The site on this HEAT repeat domain-containing protein from Bacillota poses a mixed chemical problem. Its helices display aromatic and aliphatic side chains among amides and charged groups, so a binder has to cover greasy surface while leaving polar atoms with either a partner or access to water.

Target sequence: MPYIQGDVATTIAVTRLIMEYLEVTDTVMLSIRVESIVLQNVLHWLHSENLDIRWNATQILLALSRNPENKGIINHQLINLIDSNNVCIKNLIMRQIHKVNGINGETKNYVISKCKHDTNFILRMVCDEVMNEDAV

Starting sequence of the 81-residue minibinder: SRSRFSEEQAERAIEGFDEFSSIMGDYLRGLGARREDIEEFERYRRERDEIVRSPDPSEIVRRLVRLAGKINDLFRDRWRR

A model of the two together, with the target as the first chain:
Amino acid sequence: MPYIQGDVATTIAVTRLIMEYLEVTDTVMLSIRVESIVLQNVLHWLHSENLDIRWNATQILLALSRNPENKGIINHQLINLIDSNNVCIKNLIMRQIHKVNGINGETKNYVISKCKHDTNFILRMVCDEVMNEDAV
Amino acid sequence: SRSRFSEEQAERAIEGFDEFSSIMGDYLRGLGARREDIEEFERYRRERDEIVRSPDPSEIVRRLVRLAGKINDLFRDRWRR
Repeated sequence: MPYIQGDVATTIAVTRLIMEYLEVTDTVMLSIRVESIVLQNVLHWLHSENLDIRWNATQILLALSRNPENKGIINHQLINLIDSNNVCIKNLIMRQIHKVNGINGETKNYVISKCKHDTNFILRMVCDEVMNEDAV
Repeated sequence: SRSRFSEEQAERAIEGFDEFSSIMGDYLRGLGARREDIEEFERYRRERDEIVRSPDPSEIVRRLVRLAGKINDLFRDRWRR
């Protein structure tokens, strides 16, 4: 597959445009059919070898989590992203974990557990801070 | 109870920060960050060099975790959704 470079630049631009569109679309999302098409493309992009594409796809996935109808797909894909073991994607998810709509308790506990035992010491400390956000 | 860290843990924190900041730096440039955000990131990278000279391992860990948070804040608008 010799065309990843050309496809990569276009995909980065497309994923950025989708991110920007979703930022202005409030809690009322697109029709379920359009959301399903966007979500399927995001699922494809999450398996990209390109880190920028995976980062943008992760952000799109997190934005789509604002619609609770996506809960099942979102929970599954968060587990897959954590299992990919990319420290920056894990940090992105961890810092947003309390803001992600539709994440169930089991998925949240799995994400936190994996980050608490990450080989990267800074990520483990971030996880501890997120877990211990006390107002007291 | 209180976060006290060994020299070994400080060494791991340095390695973890360098991995994190290298990847985040590449993301920052690839996402078309503003020039002032790139310059602020570079200031944080230089601050890392000052931090690692501390003789106190606990200060190294605490300041690197704080510095990682500052780097994360450069991406704040991209993470609001």

Every gain, loss and neutral effect described here, like every structure, is computed rather than measured. Each variant is made from and compared with the parent sequence, meaning the best design so far. Target residues are always identified as such, and all others belong to the binder.

Q: What happens with V61W/R81N, in helix 3 and at the binder's C-terminus?

A: The variant ranks far worse. In the parent, V61 rests against target F121, while R81 has no steady partner. Tryptophan may be too bulky for the valine's place, but the variant cannot be positioned reliably, and the two changes cannot be separated.

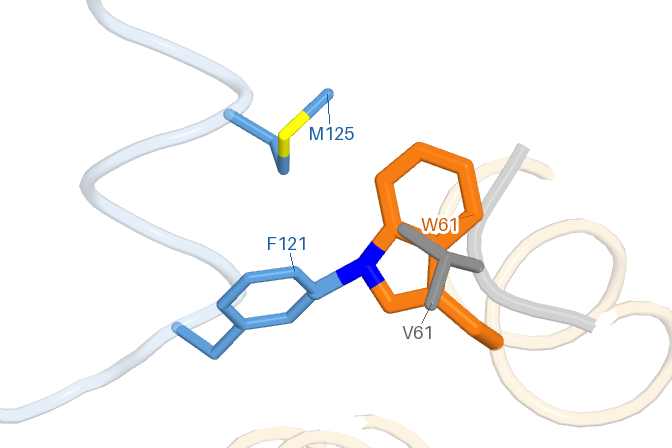
V61W beside target F121 and M125, with the old side chain in gray, the new one in orange and target residues in blue. Only one of the repeated predictions is pictured each time, with dashes for its possible hydrogen bonds; the text counts only contacts that most of the models share.

Q: How does A13Y/V61M, spanning helices 1 and 3, fare?

A: It is a much poorer predicted binder. A13 and V61 both touch target F121 in the parent. Enlarging them together plausibly leaves too little room for that ring, although there is no trustworthy model of the new complex to confirm it.

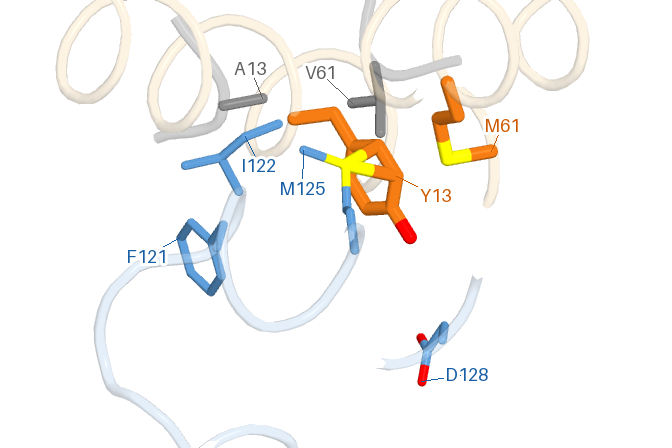
A13Y/V61M with target F121, I122, M125 and D128.

Q: What about F5Q/W79L, in the N-terminal loop and helix 3?

A: The predicted effect is negative. The parent's F5 covers target F121 and M125, and its W79 meets target W55. Either lost ring could cost hydrophobic contact, but how this variant sits is uncertain.

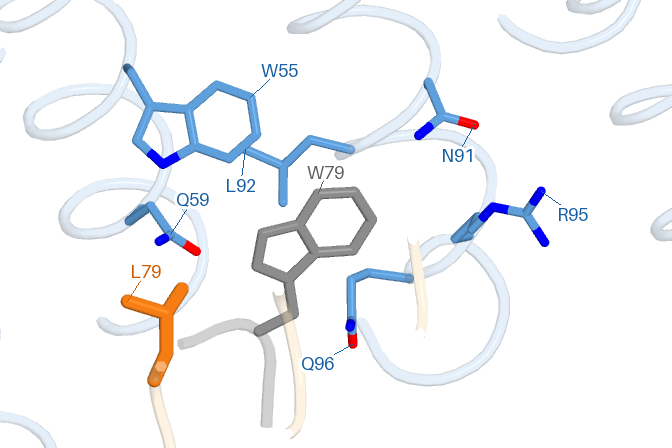
W79L laid onto the parent's pose, near target W55, Q59, L92 and R95.

Q: How does G16L/W79M, in helices 1 and 3, compare?

A: It ranks far worse, with no dependable binding geometry. In the parent, the backbone of G16 hydrogen-bonds to target N120, a close approach that a leucine could obstruct. Methionine also replaces the ring lying against target W55, so either change may contribute.

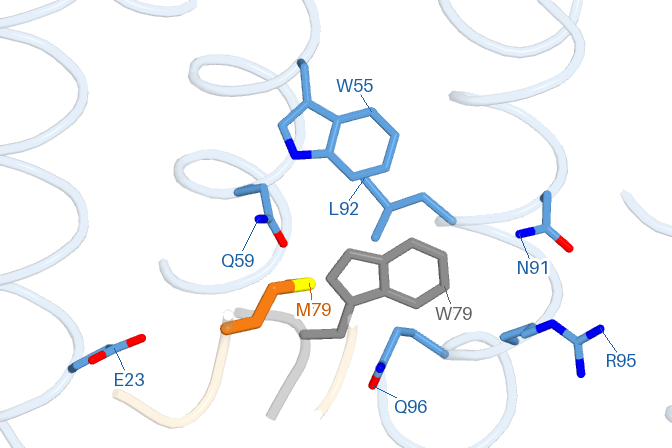
W79M overlaid on the parent's pose, with target W55, Q59 and L92 among the residues drawn.

Q: What does E19L do in helix 1?

A: Its predicted effect is strongly negative. E19 lies against target V87 and hydrogen-bonds to target N120. Leucine could suit the valine, but its side chain cannot form that bond. This is a likely cost, though the variant's placement is unresolved.

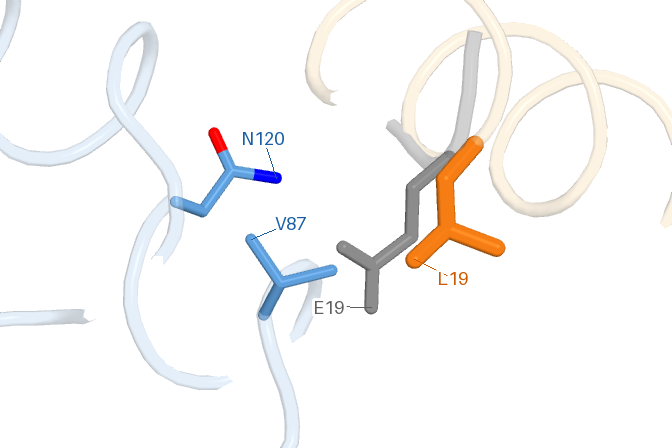
E19L set onto the parent's pose, next to target V87 and N120.

Q: And E19R at the same position?

A: This ranks far worse too, and yields no reliable complex. Arginine is long and polar, but it donates hydrogen bonds where glutamate accepts them, and it reverses the charge. The two changes at 19 suggest that target N120 is best met by an acceptor.

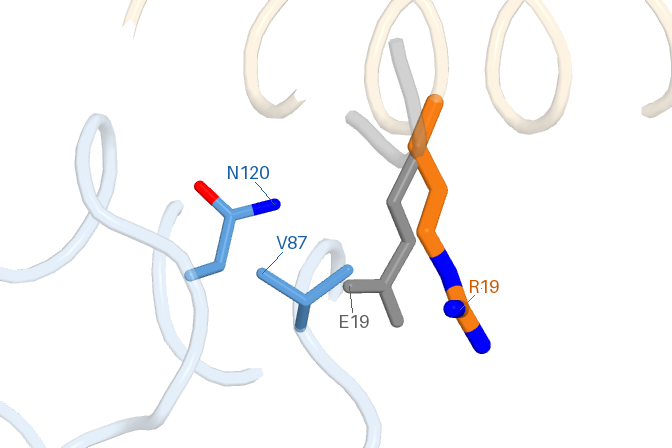
E19R with target V87 and N120.

Q: What comes of A68V/F75V, both in helix 3?

A: The variant is a far better predicted binder and becomes the parent sequence. A68 only grazes target R95 and I122, whereas V68 settles against that isoleucine. V75 keeps the contact with target W55 using a smaller side chain. Elsewhere, R80 gains a salt bridge to target E23, and F17 loses contact with target I122. Adding bulk at one point and trimming it at another may seat the helix better, but neither change can be credited alone.

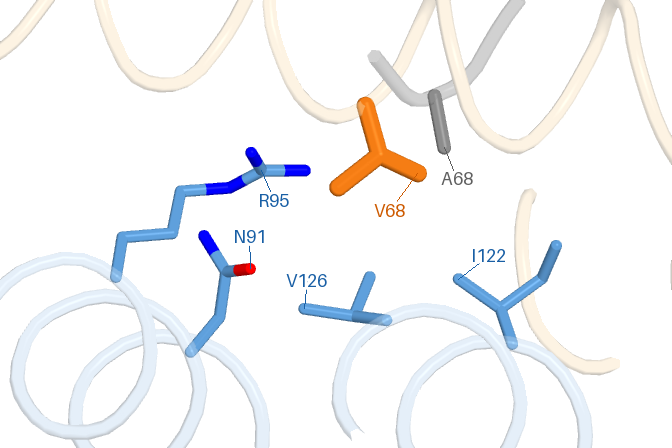
A68V among target N91, R95, I122 and V126.

Q: With both valines carried forward, what is the effect of R12A in helix 1?

A: It ranks worse. Alanine still touches target F121, as arginine does, but the distant salt bridge between R80 and target E23 disappears. A methyl group probably covers less of the ring than arginine's long hydrocarbon stem.

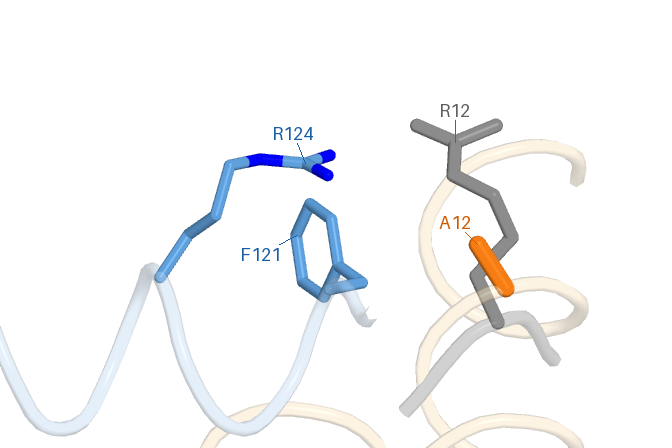
R12A beside target F121 and R124.

Q: How does W79L fare on its own, near the end of helix 3?

A: It gives a poorer predicted binder. In the current parent, W79 spreads across target R16, M19 and E20, while leucine only brushes these and their neighbors. The cost seems to come from leucine failing to pack firmly in this background.

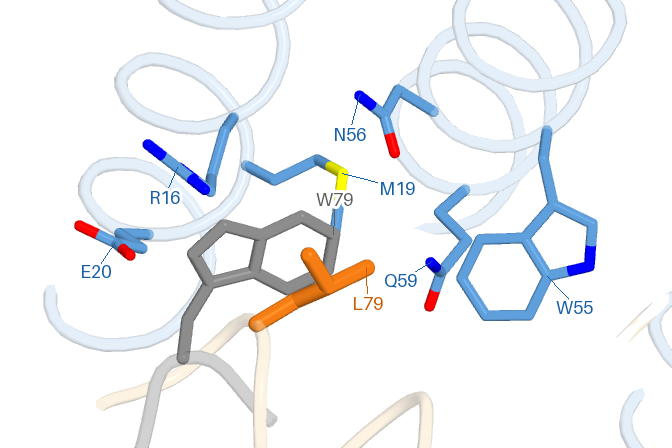
W79L with target R16, M19, E20 and W55.

Q: What follows from F20W in helix 1?

A: The predicted effect is large and negative. F20 fits against target V87, C88 and N91. Tryptophan keeps the first two contacts but loses the third, and V68 separates from target I122. The larger ring may wedge the surfaces apart.

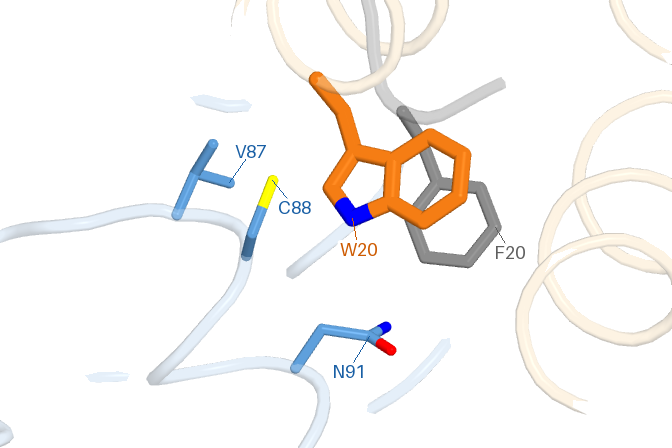
F20W against target V87, C88 and N91.

Q: Where does Y27R/L64S, in helices 1 and 3, rank?

A: It ranks worse. R27 retains tyrosine's contacts with target L51, D52 and W55 and adds a salt bridge to the aspartate, while W79 picks up target Q59. Position 64 hardly reaches target I122 before or after. These contacts do not explain the decline. Partly burying a charge, or losing a leucine that supports the binder's fold, could be responsible.

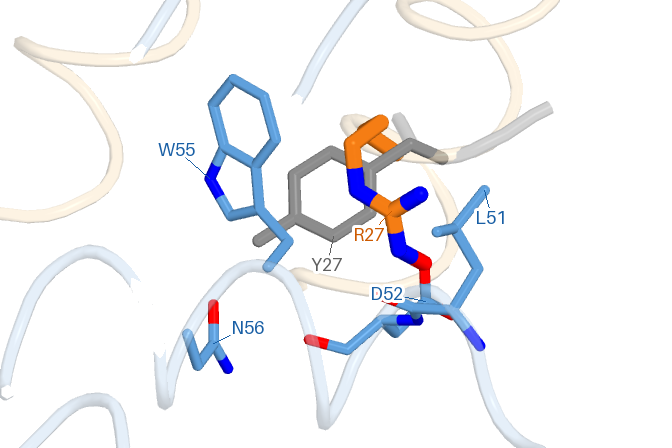
Y27R near target L51, D52, W55 and N56.

Q: What does the single change Y27I do?

A: It ranks better and is carried forward as the parent sequence. Isoleucine stays against target L51 and W55 and gives up target D52, while R76 gains contact with target Q59. A compact aliphatic group appears to suit the two hydrophobic neighbors better than the long phenol does.

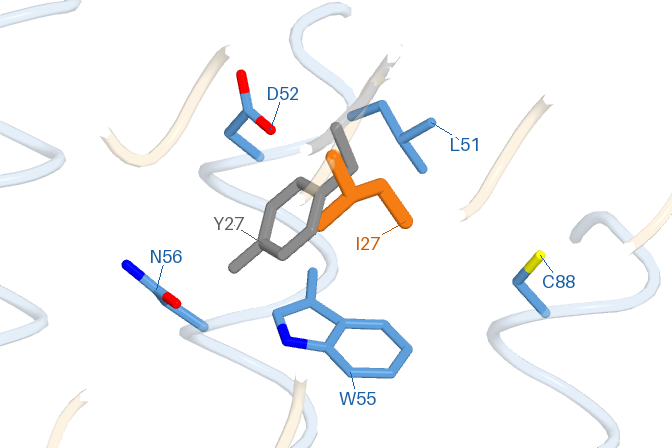
Y27I with target L51, D52, W55 and C88.

Q: How about R80F, at the end of helix 3?

A: The predicted effect is roughly neutral. The salt bridge to target E23 gives way to a ring lying across target M19, E20 and E23, and W79 loses its contacts with both glutamates. The new packing may offset what is lost, but the parent keeps R80.

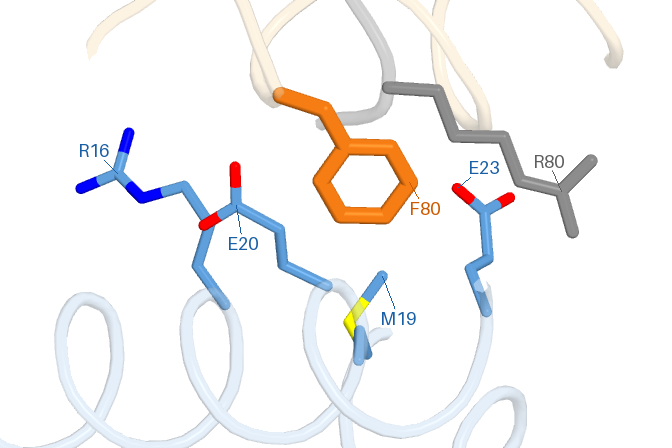
R80F alongside target R16, M19, E20 and E23.

Q: What happens with R12L in helix 1?

A: It ranks about the same and is not adopted. Leucine takes over arginine's contact with target F121. Set beside the alanine result, this suggests that position 12 needs enough hydrocarbon more than it needs a charge.

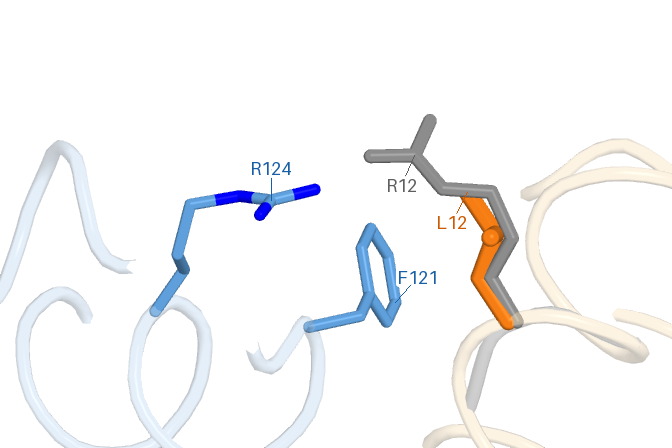
R12L beside target F121 and R124.

Q: How does R76M in helix 3 compare?

A: It is a comparable predicted binder, so R76 stays. Both side chains lie against target Q59 and L92, implying that a long flexible chain is sufficient. F17 gains target I122 and I23 gains target L51, while W79 loses target E20 and E23, shifts that may cancel.

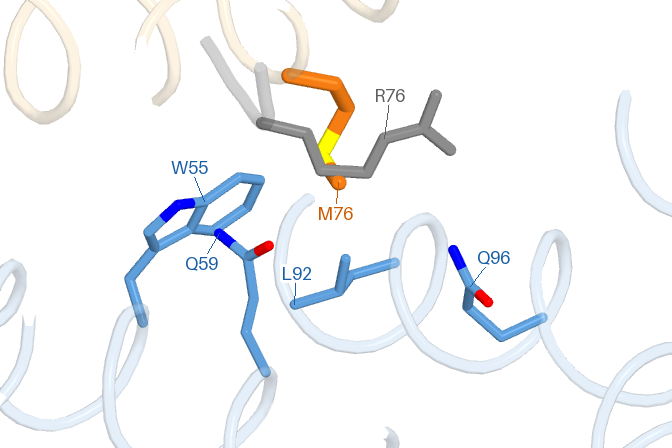
R76M among target W55, Q59, L92 and Q96.

Q: What is the effect of I27L in helix 1?

A: The ranking is essentially unchanged, and I27 remains. Leucine keeps target L51 and W55 and also reaches target D52. Isoleucine's advantage over tyrosine therefore seems to lie in aliphatic character or size, rather than in avoiding the aspartate.

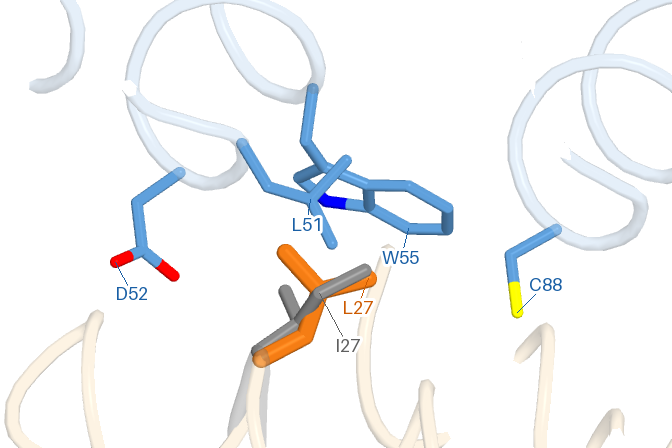
I27L with target L51, D52, W55 and C88.

Q: What does G16Y do in helix 1?

A: It makes a far poorer predicted binder, for which no convincing complex emerges. With position 16 changed alone, the likely reading is that glycine lets the backbone come close enough to bond with target N120, and a bulky side chain prevents this.

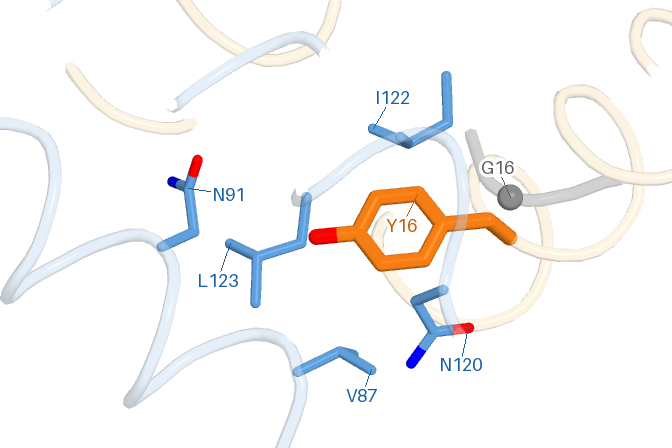
G16Y near target V87, N91, N120 and I122.

Q: How does Q9E/W79L, in helices 1 and 3, turn out?

A: It ranks about level with the parent sequence, which is retained. E9 touches target F121 as Q9 does. L79 holds target R16 and M19 but not target E20 or E23, and V61 loses target M125. Leucine packs more firmly here than in the single W79L variant, which may explain why it is tolerated, though Q9E and the different parent both complicate the comparison.

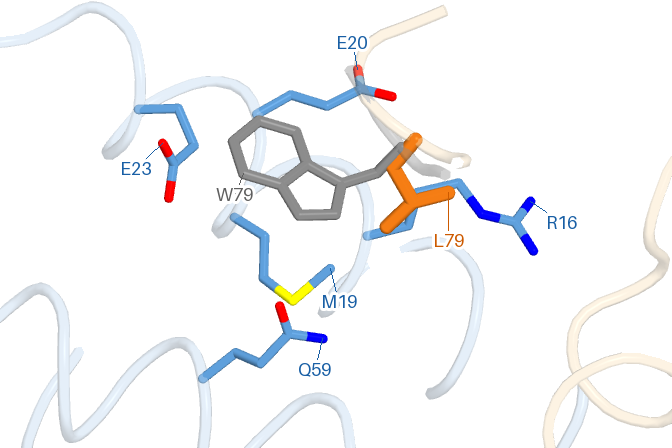
W79L facing target R16, M19, E20 and E23.

Q: What about I27V/R80D, also in helices 1 and 3?

A: The predicted effect is negative. Valine still meets target L51 and W55, but D80 puts a negative charge near target E23 in place of the salt bridge. R76 also loses target Q59, and W79 loses target E20 and E23. Repulsion is a plausible cause, although the shorter side chain at 27 may share the cost.

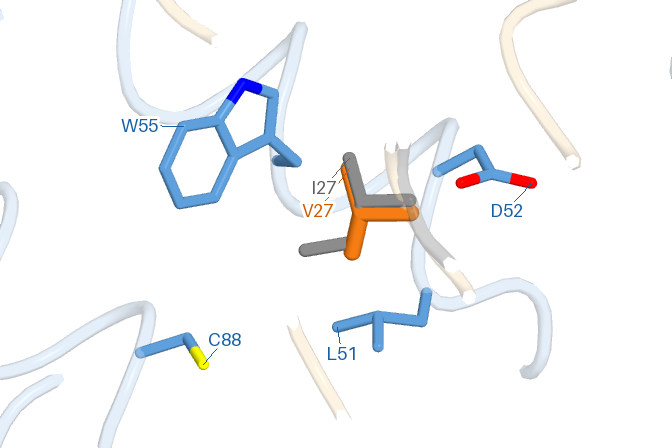
I27V beside target L51, D52, W55 and C88.

The best design overall is A68V/F75V/Y27I, which ranks far better than the start and has a confidently predicted interface.

Its sequence: SRSRFSEEQAERAIEGFDEFSSIMGDILRGLGARREDIEEFERYRRERDEIVRSPDPSEIVRRLVRLVGKINDLVRDRWRR

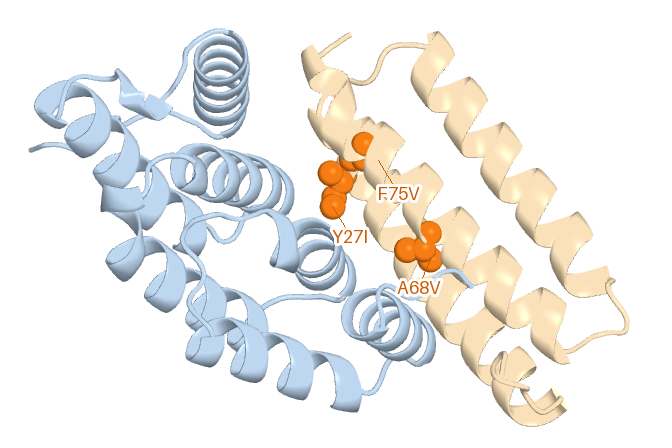
The whole final complex, with the target in pale blue, the binder in pale orange and the side chains changed by Y27I/A68V/F75V as orange spheres.

The predictions favor a closely fitted, largely hydrophobic face on helices 1 and 3. F5, Q9, R12, A13 and V61 surround target F121, with arginine or leucine serving about equally at 12. Target N120 is best met by glycine at 16 and glutamate at 19, and target V87, C88 and N91 by phenylalanine at 20. Isoleucine or leucine at 27 suits target L51 and W55, and the valines at 68 and 75, favored as a pair, meet target I122 and W55.

The end of helix 3 is more permissive in the models, accepting arginine or methionine at 76 and arginine or phenylalanine at 80, with tryptophan the safer choice at 79. The predictions argue against added bulk at 16 or 20, alanine at 12, and leucine or arginine at 19. Less certainly, because the evidence comes from paired changes, they also disfavor larger residues at 13 and 61 and a negative charge facing target E23.